Side-chain substitutions in a minibinder against a Streptococcus protein

The target was a Streptococcus protein annotated "Role in replication", possibly a single domain of it.

Target sequence: MKVLYKGKTAQVWKISQTEPYPDWVTSAFAKRQLLWKDNKKLQVMVPSLFPHWARNDHYWGYGIYAIAYIGDIIDLTNERIISPNKFKKDYSVIDGD

Starting binder sequence: SEALRARLIELIDEAIRILRQLPPDGNTRGLIAMFRDLRAKVPEFSPDELEELIDEAQNQKYHVFRELEDYIAANQ

Predicted structure:
């Protein structure tokens, strides 16, 4: 799914157990960057999936990993995990999926 | 602006309060340390930086709150 965030394109995935996944998501699972902890909870290995996230002044709230849930959104481009409400508020869908 | 600094501090303090209710482990302690470091820098940020940080803090508070809700539910 492609969307706009503040006028710029972003590659996002709405966390779901429904396949097929986008290719980058399938690859992330294969690399153990994403791990299901149960039927609703996903562990995200932040330094591996988000290699540029270690900026000190604008990058916080994640430890070595983050926990996300079905319905949350991973924004690969901006290296963030987004709440459903923030996604609806700040993102615009481009391709109509 | 003084209102933006107060808002950011409020969000940071709320996030730390939530984190202190989660099991104390290395990941949780690391997050608390990051929020404490950010809190110390609040007087130094420009208005544009404060607006961005407030937005990021709101998003991060959502995620730690979801984790706390799950923890509470699992221990009922």
């Amino acid at each position: 799914m492609k969307v706009l965030y503040k006028g710029k394109t972003a590659q996002v995935w709405k966390i779901s157990q429904t396949e097929p996944y986008p290719d980058w998501v399938t690859s992330a699972f294969a690399k153990r960057q994403l791990l299901w902890k149960d039927n609703k909870k996903l562990q995200v290995m932040v330094p591996s999936l988000f290699p540029h996230w270690a900026r000190n002044d604008h990058y916080w709230g994640y430890g070595i990993y983050a926990i996300a849930y079905i319905g949350d959104i991973i924004d690969l481009t901006n290296e963030r995990i987004i709440s459903p409400n923030k996604f609806k508020k700040d993102y615009s869908v481009i391709d109509g999926d | 602006s003084e209102a933006l600094r107060a808002r950011l501090i409020e969000l940071i303090d709320e996030a730390i309060r939530i984190l202190r209710q989660l099991p104390p482990d290395g990941n949780t302690r690391g997050l608390i340390a990051m929020f404490r470091d950010l809190r110390a820098k609040v007087p130094e940020f420009s208005p544009d930086e404060l607006e961005e940080l407030i937005d990021e803090a709101q998003n991060q508070k959502y995620h730690v709150f979801r984790e706390l809700e799950d923890y509470i539910a699992a221990n009922q």

All structures and changes in binding described here were predicted, not measured.

The first step was H63L, in binder helix 3. After this substitution, the binder likely bound more tightly. Histidine had rested against target I81 and hydrogen-bonded to its backbone. Leucine gave up the bond but kept the packing, suggesting that nonpolar contact mattered more on this strand. H63L was carried forward.

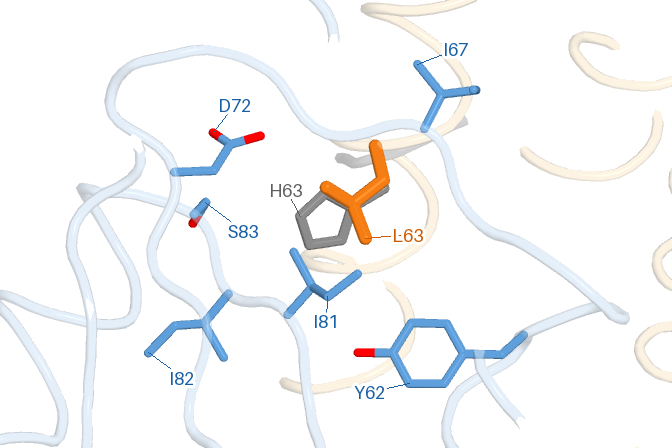
H63L, with the old side chain in gray, the new one in orange and target residues, including I67, D72 and I81, in blue. These views use one predicted model apiece and draw its polar contacts as dashes; the text counts only contacts that most of the models share.

L63F, at the same position, made predicted binding much weaker than in the best design so far. Leucine had touched target I81, whereas phenylalanine also reached D72, I82 and S83. The ring may have been too bulky for this partly polar site, and leucine stayed.

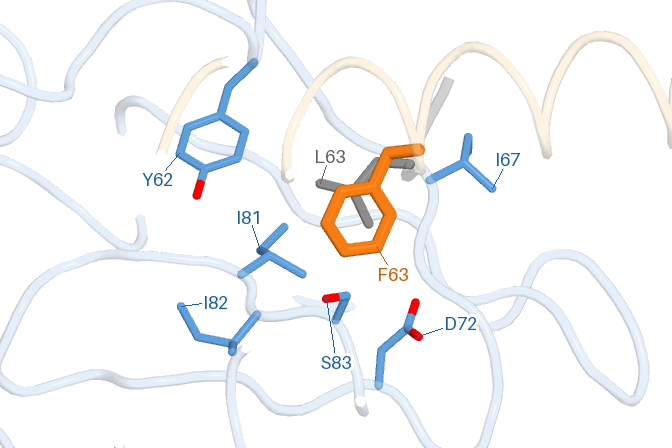
L63F beside target D72, I81, I82 and S83.

In helix 2, L31K was predicted to make the binder hold the target better. Leucine had lain against target Y62 and G63, while lysine hydrogen-bonded to the backbone of Y65 in the same loop. The binder shifted, bringing its A33 against target Y62 and its M34 against target A54 and Y59, although some polar contacts were lost. The gain may have come from the new bond, the new seating or both. L31K was kept.

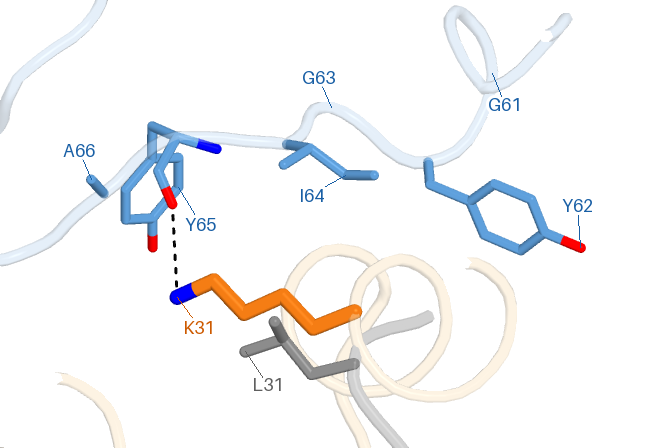
L31K beside target residues G61 through A66.

Once G30A was in place in helix 2, the binder was expected to bind about as before. Glycine had only grazed target Y59, Y62 and I64. The added methyl group met target I64, as did binder K31, but binder M34 lost that contact and binder A33 left target Y62. The exchange apparently evened out, and glycine was retained.

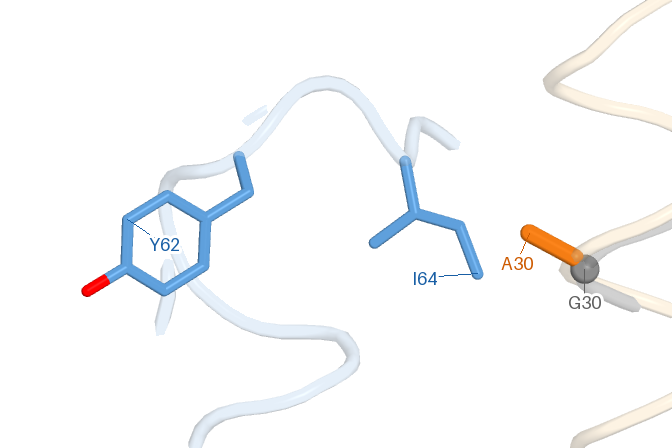
G30A beside target Y62 and I64.

After N59I, in helix 3, the binder likely bound far more loosely. Asparagine had leaned on target K86, and isoleucine added R80 and I82. However, the binder moved, and its K31 lost the bond to target Y65. A branched, nonpolar side chain may have fitted poorly among these charged neighbors. It was dropped.

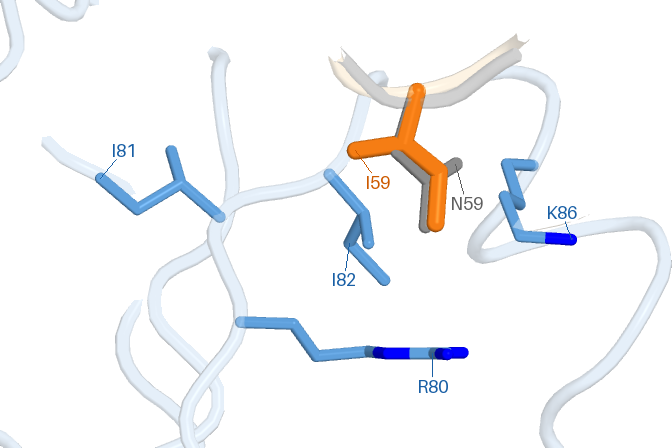
N59I beside target R80, I82 and K86.

D55V, one turn earlier, made modelled binding much weaker. Aspartate had formed salt bridges with target R80 and K86, despite lying near the like-charged D90. Valine made no lasting contact, and binder N59 also parted from target K86. Losing the charge pairing was the likely cost, and aspartate stayed.

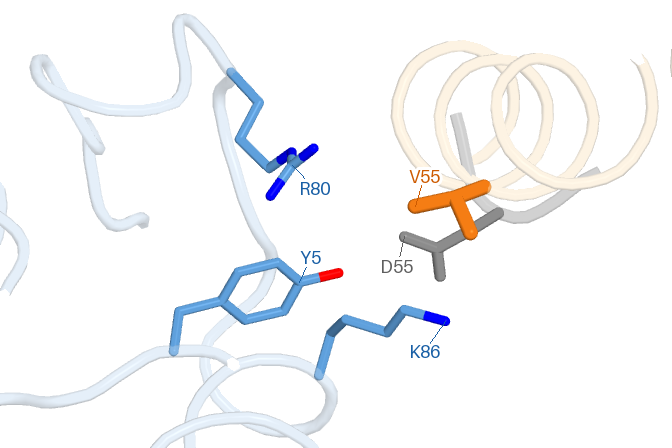
D55V beside target R80 and K86.

The next step, N59W, was predicted to make the binder much worse at binding. In place of asparagine's contact with target K86, tryptophan covered I81, I82 and S83 and bonded to the I81 backbone. The binder shifted, and its own Y62 lost hold of target D72 and S83. The large ring seemed to gain its contacts at a neighbor's expense and was not kept.

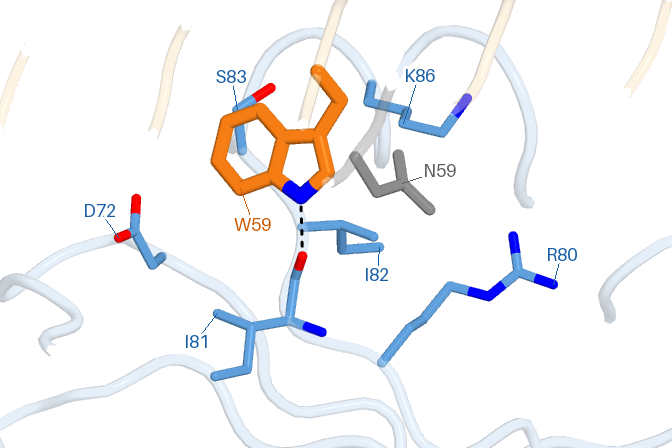
N59W beside target D72, I81, I82 and S83.

With L38F in helix 2, the binder was expected to bind more loosely. Leucine had sat against target W53, whereas phenylalanine met W60. The binder settled differently, losing the bond from its K31 to target Y65 and the contact from its M34 to target A54. Extra bulk probably disturbed the fit along this loop, and leucine remained.

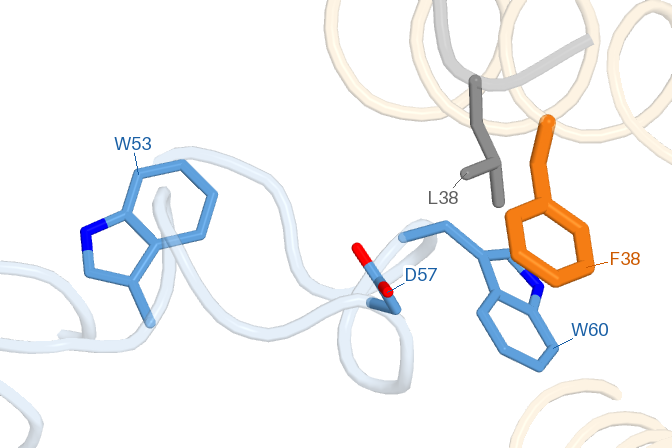
L38F beside target W53, D57 and W60.

After E67L, in helix 3, the binder likely bound much less tightly. Glutamate had rested on target I67, but leucine met Y65 instead as the binder moved, and binder M34 left target A54 and I64. Glutamate had made no salt bridge, so the local contacts did not readily explain so large a loss. The substitution was set aside.

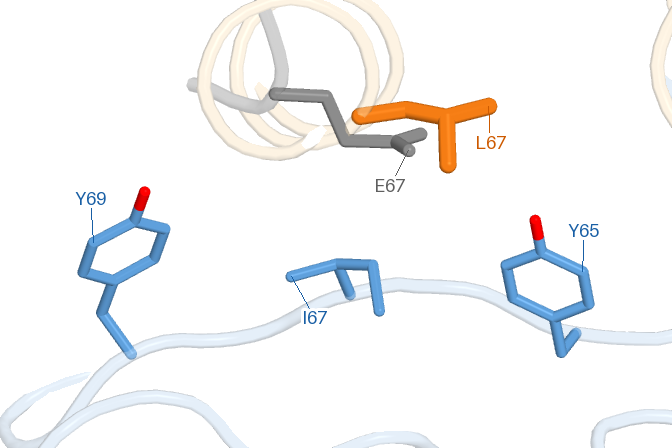
E67L beside target Y65, I67 and Y69.

Y62Q, in the binder's helix 3, made computed binding far weaker. Tyrosine had packed against target D72 and S83 and hydrogen-bonded to D72. Glutamine offered only a bond to S83, and binder D70 lost its salt bridge to target K40. The site appeared to need the ring's surface and the hydroxyl's reach, and tyrosine stayed.

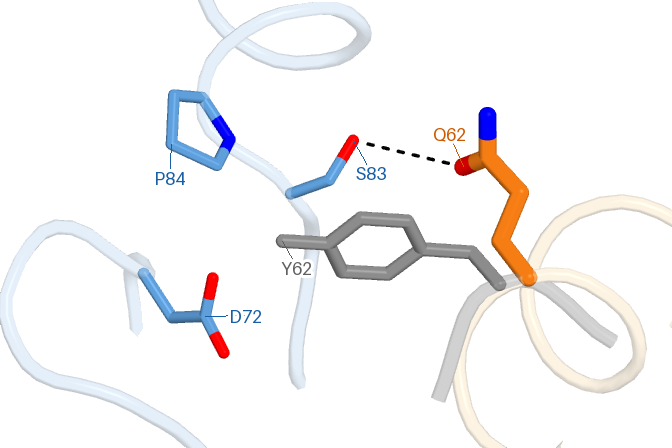
Binder Y62Q beside target D72, S83 and P84.

Back in helix 2, F35W was predicted to worsen the binder's hold. Phenylalanine had packed against target W53, but tryptophan found no stable partner. The binder shifted and its L38 also came off W53, while new contacts from helix 3 evidently did not compensate. The larger ring probably did not fit, and it was dropped.

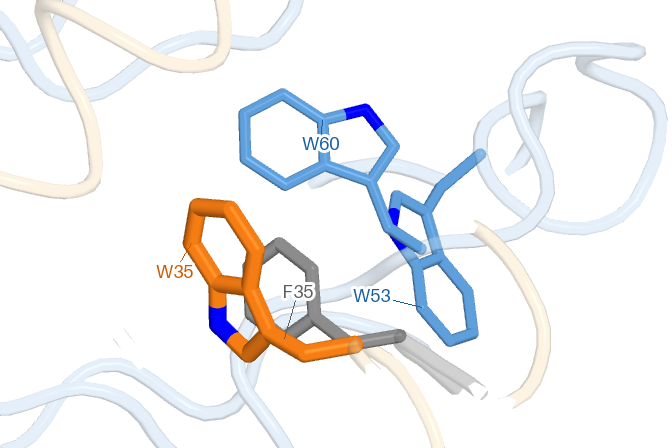
F35W beside target W53 and W60.

Once G26E was introduced in helix 2, the binder was expected to bind more tightly. Glycine had only brushed target Y62, and glutamate made no persistent contact. Binder A33 and M34 even lost some packing, so the contacts did not explain the gain. Glutamate may have steadied the helix better than flexible glycine. G26E joined H63L+L31K in the best design so far.

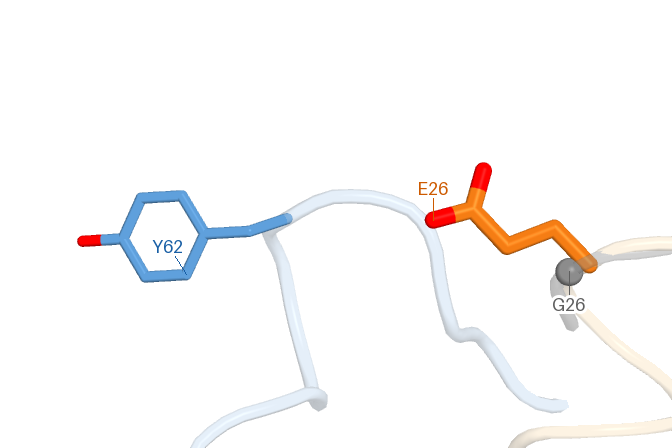
G26E beside target Y62.

After A57Y, in helix 3, the binder likely bound far more loosely. Neither side chain did more than graze target W53. With tyrosine, however, binder F35 left W53, the backbone of binder M34 lost its bond to W53, and binder E56 lost its bond to the target H52 backbone. The ring may have crowded its neighbors, and alanine was retained.

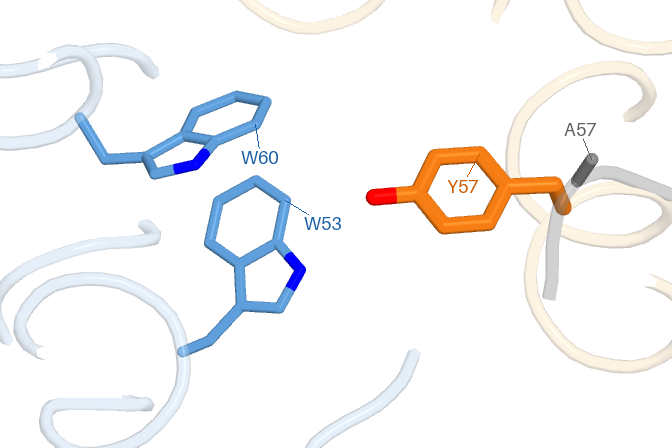
A57Y beside target W53 and W60.

D70Q, late in helix 3, made predicted binding much weaker. Aspartate had formed salt bridges with target K40 and K41 and had both touched and hydrogen-bonded to Y69. Glutamine managed only a hydrogen bond to K40 and the packing against Y69. The binder also moved, breaking hydrogen bonds made by helix 2. The lysine pair seemed to call for a negative charge, and aspartate stayed.

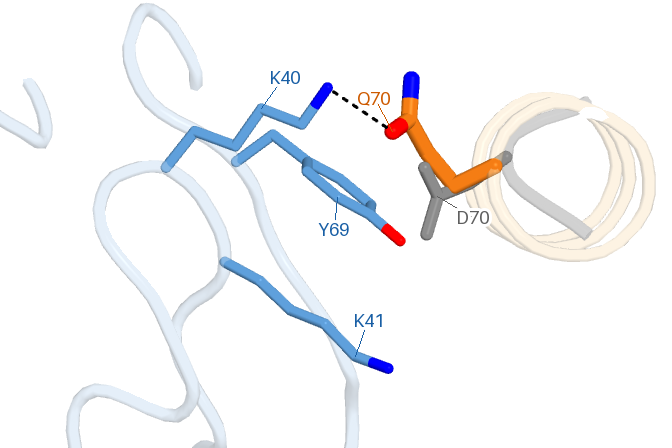
D70Q beside target K40, K41 and Y69.

E56Y, also in helix 3, was computed to leave the binder worse at binding. Glutamate had lain along target P51, H52 and W53, bonding to both the side chain and backbone of H52. Tyrosine kept only the P51 contact, and binder M34 and F35 lost contacts with the same loop. The rigid ring apparently could not reproduce those bonds and was not kept.

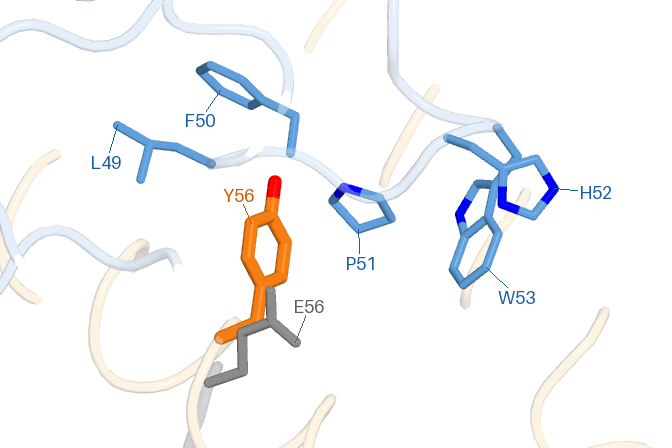
E56Y beside target P51, H52 and W53.

With N59Q in place, the binder was expected to bind much as before. Glutamine preserved the contact with target K86, reached I82 and hydrogen-bonded to the side chain and backbone of S83. A longer neutral amide seemed to be tolerated, though its extra contacts brought no clear benefit. Asparagine remained.

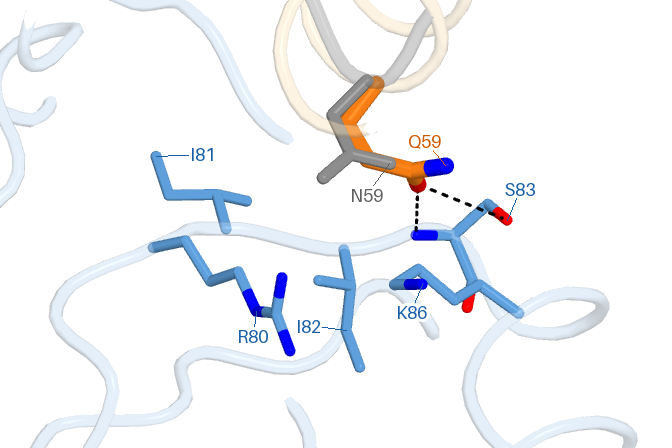
N59Q beside target I82, S83 and K86.

After N59K, the binder likely bound much more weakly. Lysine touched target K86 as asparagine had, but it placed a positive charge near target R80. Repulsion in this basic patch was the probable cause, and the substitution was dropped.

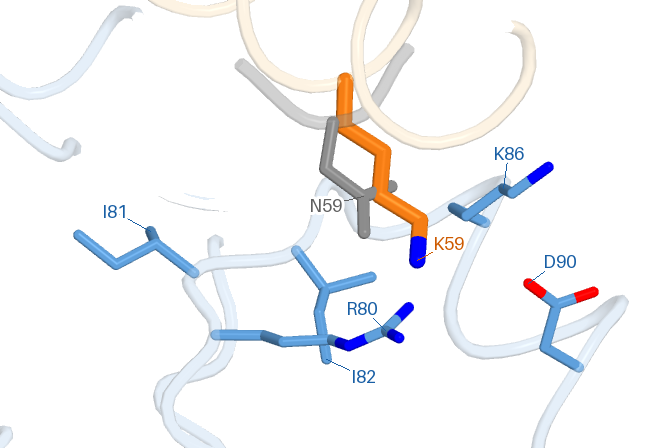
N59K beside target R80, K86 and D90.

L63N made modelled binding far weaker. In the best design so far, leucine had nestled against target A68 and I81, whereas asparagine only skimmed target Y62 and I81. Together with the histidine and phenylalanine results, this suggested a site suited to a medium-sized nonpolar side chain. Leucine stayed.

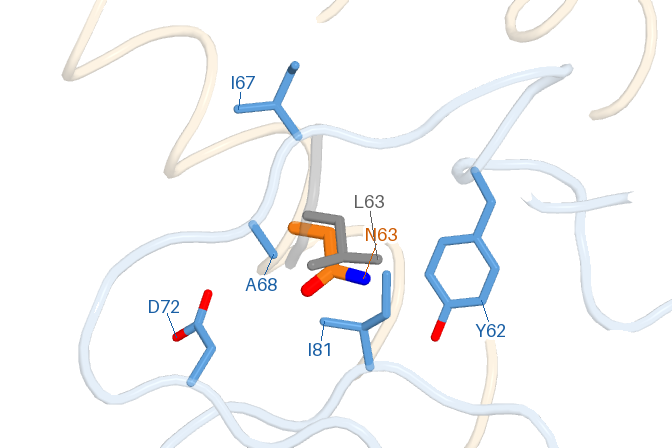
L63N beside target Y62, A68 and I81.

The best design overall was G26E+L31K+H63L. It was predicted to bind far better than the start, and its interface was modelled with confidence.

Final binder sequence: SEALRARLIELIDEAIRILRQLPPDENTRGKIAMFRDLRAKVPEFSPDELEELIDEAQNQKYLVFRELEDYIAANQ

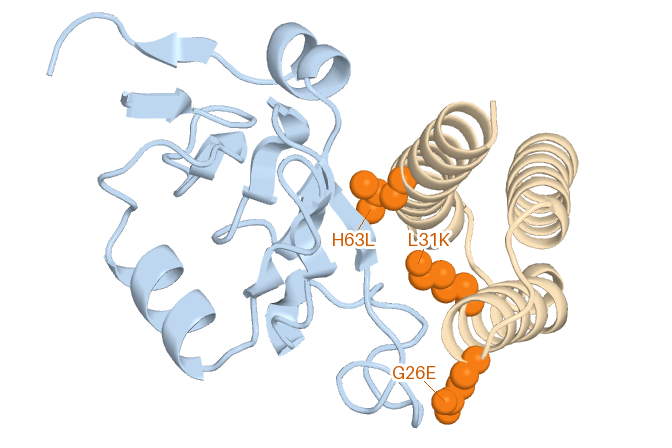
The final complex, with the target in pale blue, the binder in pale orange and the side chains of G26E+L31K+H63L as orange spheres.

The predictions favored a binder that combined moderately sized nonpolar side chains with well-placed charges. In helix 2, M34, F35 and L38 gathered around target W53, joined by L53 from helix 3. Lysine at binder position 31, reaching the backbone of target Y65, was preferred to leucine. Glutamate at position 26 was preferred to glycine, although it had no steady partner.

Along helix 3, the predictions favored acidic residues at three binder positions: D55 facing target R80 and K86, E56 bonding to target H52, and D70 facing target K40 and K41. They also favored tyrosine at 62 against target D72 and S83, leucine at 63 against target A68 and I81, and a neutral amide, either asparagine or glutamine, at 59.

The changes to avoid, on these predictions, were larger aromatic rings at binder positions 35, 38, 56, 57, 59 and 63, loss of the acids at 55, 56, 67 and 70, isoleucine or lysine at 59, and an amide at 62 or 63. Extra contacts at the substituted residue were a poor guide on their own, since several variants that gained them were predicted to bind much more weakly.